# Fitting a nanobody to an exposed hydrophobic patch on a PfkB family kinase

How does a binder cover greasy side chains without stranding the polar groups beside them? This site on a bacterial PfkB family carbohydrate kinase poses that problem, with isoleucine, valine and proline lying in loops among backbone groups and charges. Every structure and binding effect discussed here is computed, and none is measured.

Target: MKVLNVGSLNIDHTYQLERIVAPGETITSKQMSVYAGGKGLNQSIAIARAGIEVYHAGKIGIDGQFLIELCNDSGVNSTFIETGVIPTGNAIIQVTSQGQNSIILYPGANRSLDKAWMTKF

Starting nanobody: QVQLQESGGGLVQAGGSLRLSCAASGNTSSIETMGWYRQAPGKEREFVAGIAGFITAYADSVKGRFTISRDNAKNTVYLQMNSLKPEDTAVYYCAANVRGPNDPYWGQGTQVTVSS

Predicted complex (target, then binder):
């Protein structure tokens, strides 16, 4: 059985903070980490881990090559992931030790995952 | 606004080389990413190579054969195409993504024809 999963790919920048930054405030993070993200990509990885052959269809920028590498390492076929000049979708995520979060999302190349593009699959 | 002008296309035999140039003018300080796409007759436009800062990316079909580079002083991006194949025959378009919500800017295109 082969699955084609169409969905988002993100680069998530996660900042560990004491508290969520307020307007006009400057605070220092304890740590910053960069993760692969996007609901679509996470679904594809889960399908591959279940032992099912899966292709991911989506769009990234030239800054998103590590997402391709992650697909390959996770057993997700990246043939239908298109690279372009529009940046990869990305998020700035603030997380506190108390579990609060705040997310700023830039859709980037994910904006182009529209009905017209999907007709070619 | 940004204007893009491609040059360097032409006819070449399989196994040969060409170097494409894309000169940017206008508000070039707003450019974040530049790249090359190509479109063969009856096919959709496809990504070939891109450059942003020191990061480059290539389509799998051209990795190891094509090299993208940039001359900041001339606001020009180059595509060195080696070991050309008939399958590389297409109109090659330069594209630039600029700061803000705008769609990419495109050049007029330059024809590359690879004969067997």
């Amino acid at each position: 059985m082969k699955v084609l999963n169409v969905g988002s790919l993100n680069i998530d920048h996660t900042y560990q903070l004491e508290r969520i930054v307020a307007p006009g405030e400057t605070i220092t993070s304890k740590q910053m980490s960069v993760y692969a993200g996007g609901k679509g990509l996470n679904q594809s990885i889960a399908i591959a881990r279940a032992g099912i052959e899966v292709y991911h269809a989506g769009k990234i920028g030239i800054d998103g090559q590590f997402l391709i590498e992650l697909c390959n390492d996770s057993g997700v076929n990246s043939t239908f992931i298109e690279t372009g000049v529009i940046p990869t979708g990305n998020a700035i995520i603030q997380v506190t030790s108390q579990g609060q979060n705040s997310i700023i999302l830039y859709p980037g190349a994910n904006r182009s995952l529209d009905k017209a593009w999907m007709t070619k699959f | 606004q940004v204007q893009l002008q491609e040059s360097g296309g032409g006819l070449v035999q399989a196994g040969g080389s060409l170097r494409l140039s894309c000169a940017a003018s206008g508000n070039t300080s707003s450019i974040e990413t530049m790249g090359w796409y190509r479109q063969a007759p009856g096919k959709e436009r496809e990504f070939v190579a891109g450059i942003a800062g020191f990061i480059t990316a290539y389509a799998d079909s051209v990795k190891g054969r094509f090299t993208i580079s940039r001359d900041n002083a001339k606001n020009t991006v180059y595509l060195q195409m080696n070991s050309l194949k008939p399958e590389d025959t297409a109109v090659y378009y330069c594209a630039a993504n600029v700061r803000g919500p705008n769609d990419p800017y495109w050049g007029q295109g330059t024809q590359v024809t690879v004969s067997s």

Numbering runs sequentially along each chain, and residues belong to the binder unless marked as the target's.

Initially, Thr33, Tyr37, Ala95, Asn97 and Pro104 surround target Val85, with Tyr37 hydrogen-bonding to its backbone. Phe47, Ala52, Ile55 and Ala57 cover target Ile62, while Glu44 forms a salt bridge with target Lys120. Each mutant is built from and compared with the reference, the best design so far.

## G50S + A57R + N97S

Problem: What happens with two larger residues in CDR2 and a smaller one in CDR3?

Solution: G50S + A57R + N97S is computed to be strongly unfavorable. In the reference, Gly50 grazes target Ile62, Ala57 rests against it, and Asn97 meets target Val85. The mutant cannot be placed reliably, so crowding around target Ile62 is only an inference.

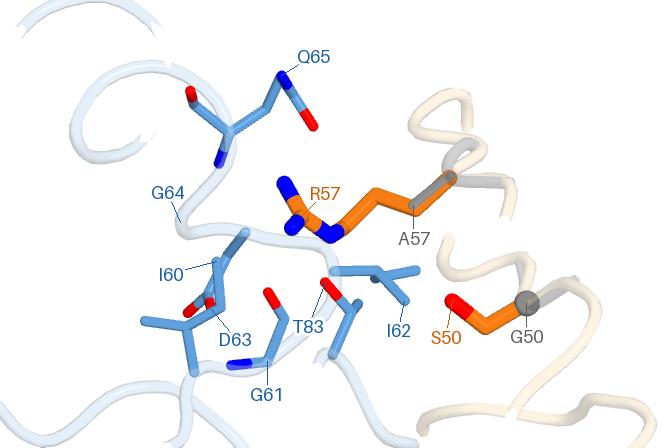
A57R and G50S are overlaid on the reference pose near target Ile62, Asp63 and Gln65, with old side chains gray, new ones orange and target residues blue. Here and below, any dashes link polar atoms that lie close in one sampled model; a bond that most other predictions lack is treated as absent in the text.

## M34W + P101Q + P104Y

Problem: How do two aromatic rings and a glutamine fare?

Solution: Predicted binding is weaker with M34W + P101Q + P104Y. In CDR1, Trp34 keeps methionine's faint contact with target Val85 and also brushes target Ile62. In CDR3, position 101 trades a marginal contact with target Arg111 for one with target Tyr106, while Tyr104 covers target Val85 and Ile86 as proline does. These similar contacts leave the loss unexplained.

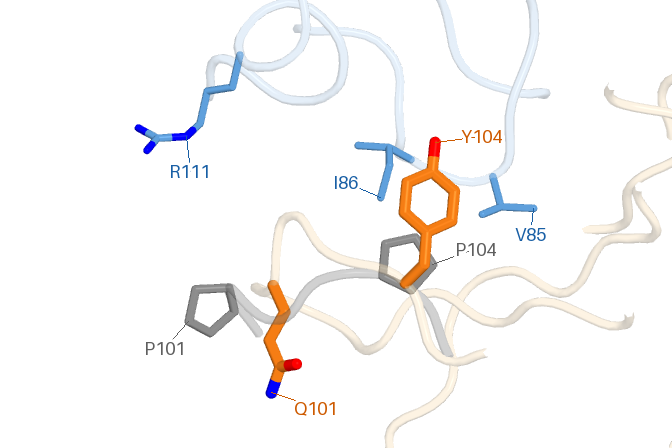
P104Y and P101Q appear with target Val85, Ile86 and Arg111.

## G35R + P104A

Problem: What if CDR1 gains an arginine while CDR3 loses a proline?

Solution: G35R + P104A makes predicted binding much weaker. Gly35 lies at the edge of target Val85, and Pro104 covers target Val85 and Ile86. No dependable complex emerges; arginine may lack room, or alanine may supply too little surface.

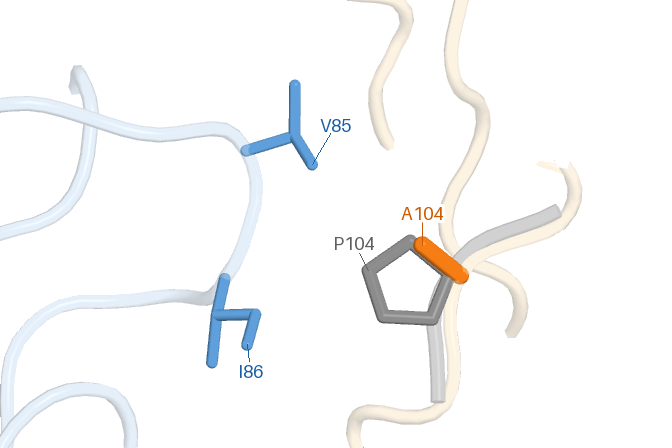
P104A is superimposed on the reference pose beside target Val85 and Ile86.

## G35Y + N97S

Problem: What follows from tyrosine at 35 and serine at 97?

Solution: G35Y + N97S is computed to be very unfavorable. Both original residues border target Val85, glycine only lightly. The new contacts are uncertain, but a ring could overfill the space that glycine leaves.

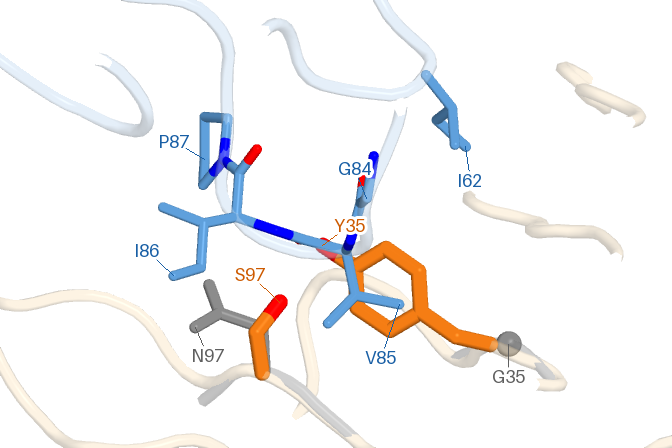
N97S and G35Y are laid onto the reference pose around target Val85, Ile86 and Pro87.

## I51F + A57V + A95F + N97E

Problem: How does the site respond to extra hydrophobic bulk and an acid?

Solution: Predicted binding is far weaker for I51F + A57V + A95F + N97E. In the reference, Ile51 skims target Ile62 and Ala57 lies against it, while Ala95 and Asn97 in CDR3 meet target Val85. Crowding or a buried charge could be responsible, though no trustworthy pose shows either.

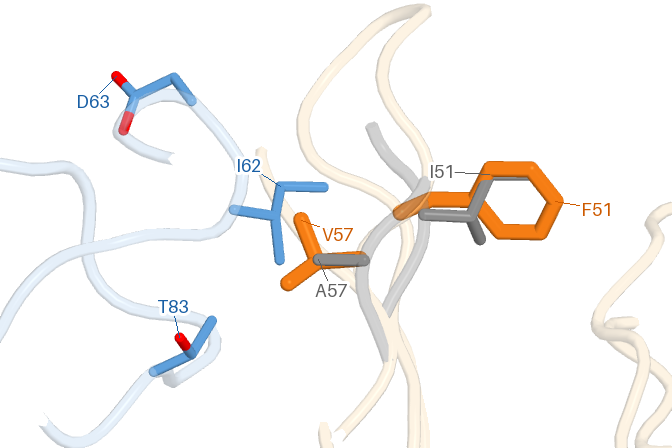
A57V and I51F are overlaid on the reference pose near target Ile62, Asp63 and Thr83.

## G35D + I51L

Problem: What about aspartate at 35, paired with an isomer of Ile51?

Solution: G35D + I51L is computed to be strongly unfavorable. Light contacts from Gly35 to target Val85 and Ile51 to target Ile62 give way to an unresolved arrangement. Basic, aromatic and acidic replacements at 35 all accompany large losses, suggesting a size limit, although none is tested alone.

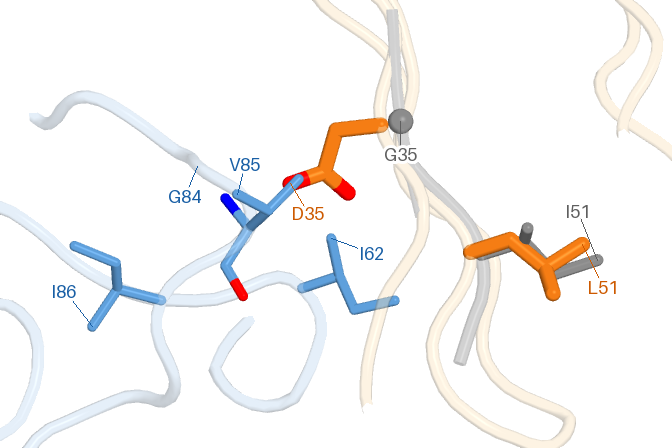
G35D and I51L are drawn on the reference pose with target Ile62 and Val85.

## I51V + A95M

Problem: What comes of shortening one nonpolar side chain and lengthening another?

Solution: With I51V + A95M, predicted binding is much weaker. Ile51 hardly reaches target Ile62, whereas Ala95 sits directly against target Val85. The mutant's placement is unclear, but methionine, like phenylalanine earlier, may exceed a space suited to a methyl group.

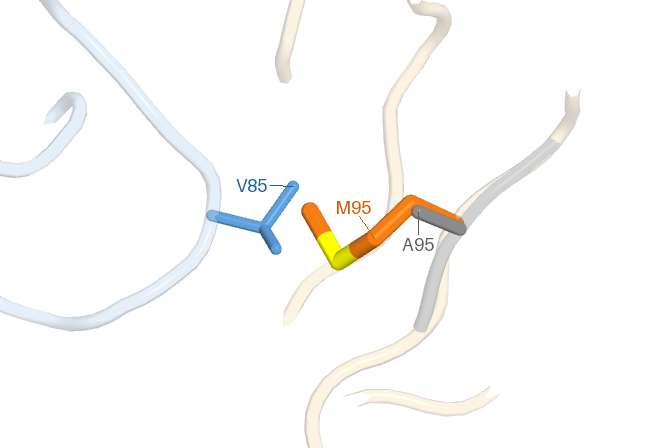
A95M is superimposed on the reference pose next to target Val85.

## A52V + I55T + A57I + A95P

Problem: Suppose three CDR2 contacts change and proline enters at 95: what then?

Solution: A52V + I55T + A57I + A95P is computed to be highly unfavorable. The original CDR2 trio covers target Ile62, and Ala95 meets target Val85. Without a credible new pose, altered packing and backbone strain from proline both remain possible causes.

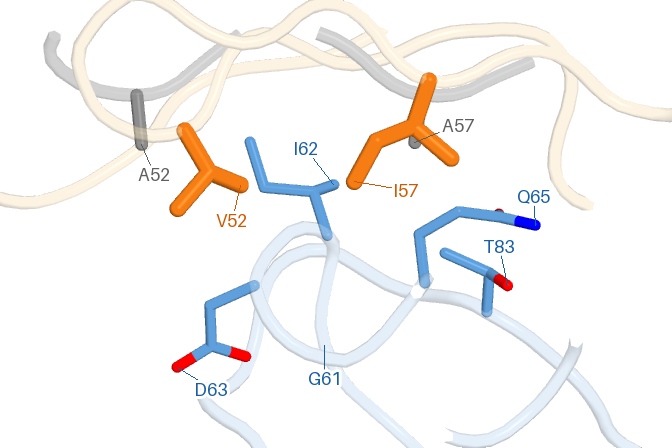
A57I and A52V are laid onto the reference pose near target Ile62, Asp63 and Gln65.

## G50S + P101L

Problem: How does serine at 50 behave alongside leucine at 101?

Solution: Predicted binding is far weaker with G50S + P101L. Gly50 and Pro101 only graze target Ile62 and Arg111, respectively, and the mutant's contacts cannot be assigned. A second loss involving Ser50 suggests that glycine's size or flexibility matters.

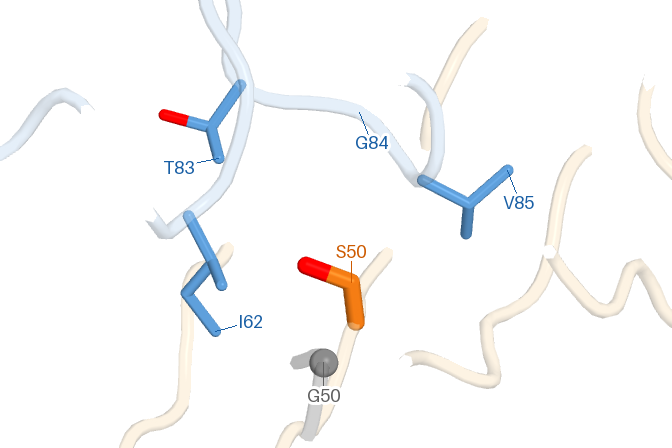
G50S appears with target Ile62, Thr83, Gly84 and Val85.

## G50H + N97E

Problem: What do histidine at 50 and glutamate at 97 bring?

Solution: G50H + N97E is computed to be very unfavorable. Gly50 borders target Ile62 and Asn97 leans on target Val85, but the mutant has no convincing docked position. Histidine may crowd the interface, and glutamate may lose water without finding a countercharge.

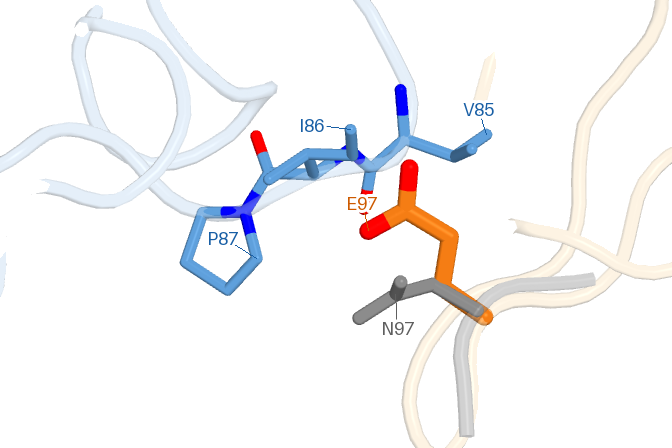
N97E is overlaid on the reference pose beside target Val85, Ile86 and Pro87.

## I55K + N102D

Problem: What happens when CDR2 gains a positive charge and CDR3 a negative one?

Solution: Predicted binding is stronger with I55K + N102D, which becomes the reference. Lys55 gives up isoleucine's packing against target Ile62, only brushing that residue and target Asp63. Asp102 just reaches target Arg111, whereas Asn102 has no lasting partner. Each new charge approaches its opposite, suggesting electrostatic attraction, though their contributions cannot be separated.

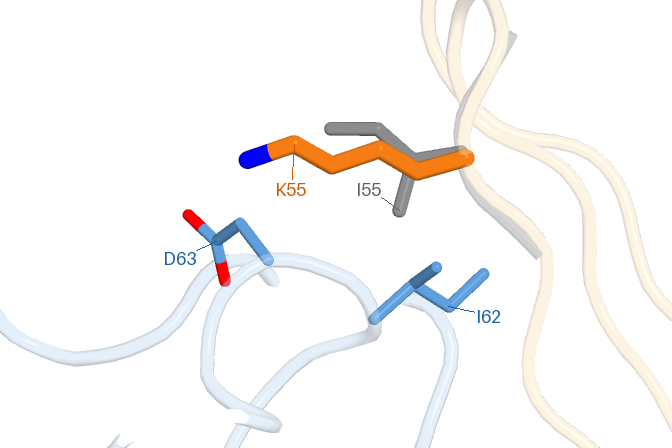
I55K appears beside target Ile62 and Asp63.

## M34V + A52M + N97H

Problem: How does a smaller residue at 34 combine with larger ones at 52 and 97?

Solution: M34V + A52M + N97H is computed to be favorable and is carried forward. Where Ala52 meets only target Ile62, Met52 also reaches target Asp63 and Pro87. His97 adds target Pro87 to asparagine's current contacts with target Val85 and Ile86. Val34 stays peripheral, and Lys55 now settles against target Asp63. Broader coverage of both target loops plausibly explains the gain.

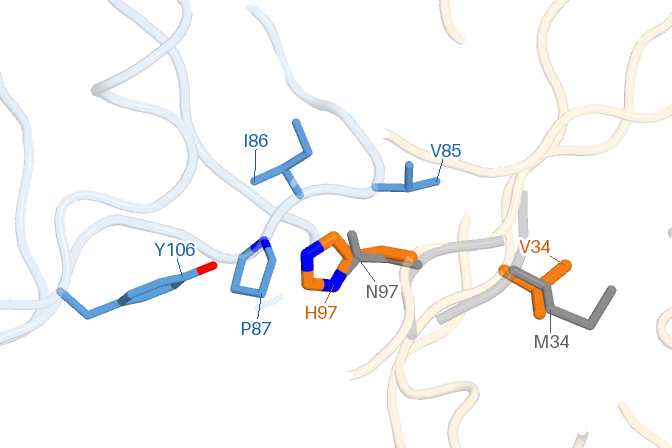
N97H and M34V appear with target Val85, Ile86, Pro87 and Tyr106.

## G50D + M52N + D102N + P104M

Problem: What if aspartate moves from 102 to 50, and methionine from 52 to 104?

Solution: G50D + M52N + D102N + P104M leaves predicted binding much weaker. In this reference, Asp102 forms a salt bridge with target Arg111 and a hydrogen bond with target Tyr106. The replacements remove that charge, alter the packing residues Met52 and Pro104, and put an acid near target Ile62. Any could contribute, and the resulting pose is unreliable.

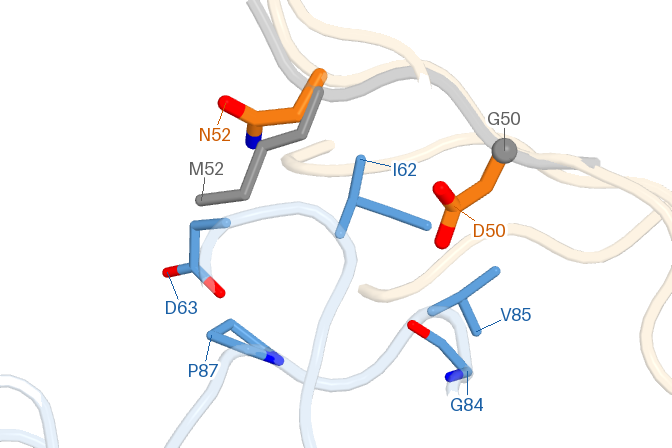
M52N and G50D are drawn on the reference pose near target Ile62, Asp63 and Pro87.

## S30A + T33S + T56I + P101E

Problem: What results from these replacements spread across all three CDRs?

Solution: S30A + T33S + T56I + P101E gives stronger predicted binding and becomes the reference. Thr33 at this stage both packs against target Val85 and hydrogen-bonds to its backbone; Ser33 keeps only the bond. Position 56 still skims target Ile62 but loses a faint contact with target Gln65. Positions 30 and 101 have no persistent partners before or after. The contacts do not explain the gain.

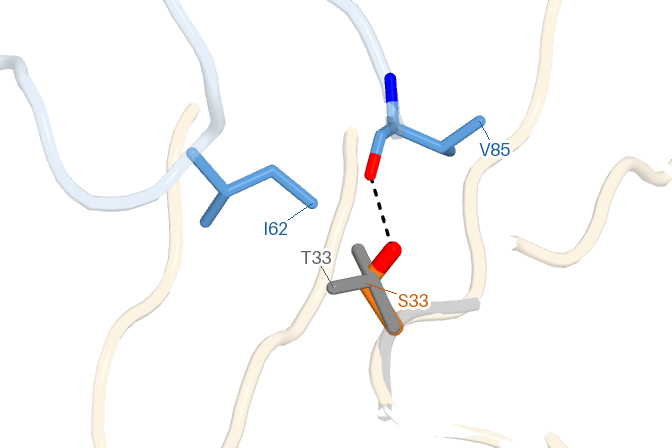
T33S appears with target Ile62 and Val85.

## G50L + K55I

Problem: How does a more hydrophobic CDR2 fare?

Solution: G50L + K55I is computed to be strongly unfavorable. It removes the lysine lying against target Asp63 and enlarges the glycine beside target Ile62. No clear binding mode remains. Since the starting design accommodates Ile55, leucine at 50 is the likelier cause.

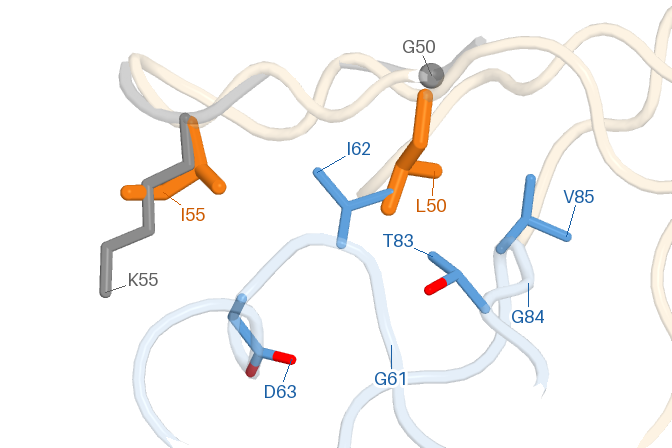
K55I and G50L are superimposed on the reference pose near target Ile62, Asp63 and Val85.

## S33L + V34T + I51D + P104N

Problem: What if position 33 turns nonpolar while three others turn polar?

Solution: Predicted binding is far weaker for S33L + V34T + I51D + P104N. Leucine lacks the hydroxyl that Ser33 can offer the backbone of target Val85, and asparagine replaces the ring covering target Val85 and Ile86. Val34 and Ile51 scarcely contact the target, so their replacements may disturb the nanobody's core. The mutant's geometry is too uncertain to decide.

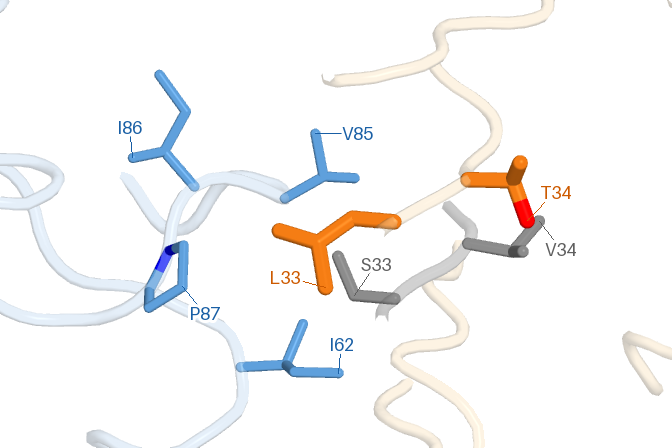
S33L and V34T appear with target Ile62, Val85, Ile86 and Pro87.

## What the target asks of a binder

The best design carries S30A + T33S + M34V + A52M + I55K + T56I + N97H + P101E + N102D. Its predicted binding is much stronger than that of the starting nanobody, and its interface is modelled with confidence.

Final nanobody: QVQLQESGGGLVQAGGSLRLSCAASGNTSAIESVGWYRQAPGKEREFVAGIMGFKIAYADSVKGRFTISRDNAKNTVYLQMNSLKPEDTAVYYCAAHVRGEDDPYWGQGTQVTVSS

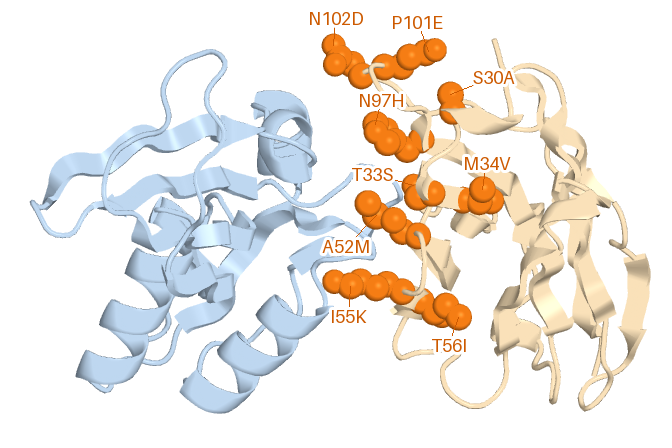
The final complex shows the target in pale blue and the binder in pale orange, with side chains that differ from the start as orange spheres.

The predictions favor close coverage of two hydrophobic loops. Aromatic Phe47, flexible Met52 and small Ala57 surround target Ile62. The rings of His97 and Pro104 cover target Val85 and Ile86, and Met52 and His97 extend to target Pro87.

They also favor partners for nearby polar groups: hydroxyl-bearing residues at 33 and 37 for the backbone of target Val85, Glu44 for target Lys120, and Lys55 for target Asp63. An acid at 102 may help near target Arg111, although that salt bridge is not among the final design's main contacts.

The things to avoid appear to be bulk or charge at Gly35 and Gly50, and larger residues at Ala95. Every mutant altering these positions, or Ile51, has much weaker predicted binding, though always alongside other replacements. The favored pattern leaves room for the target's protruding side chains and adds reach and complementary charge around them.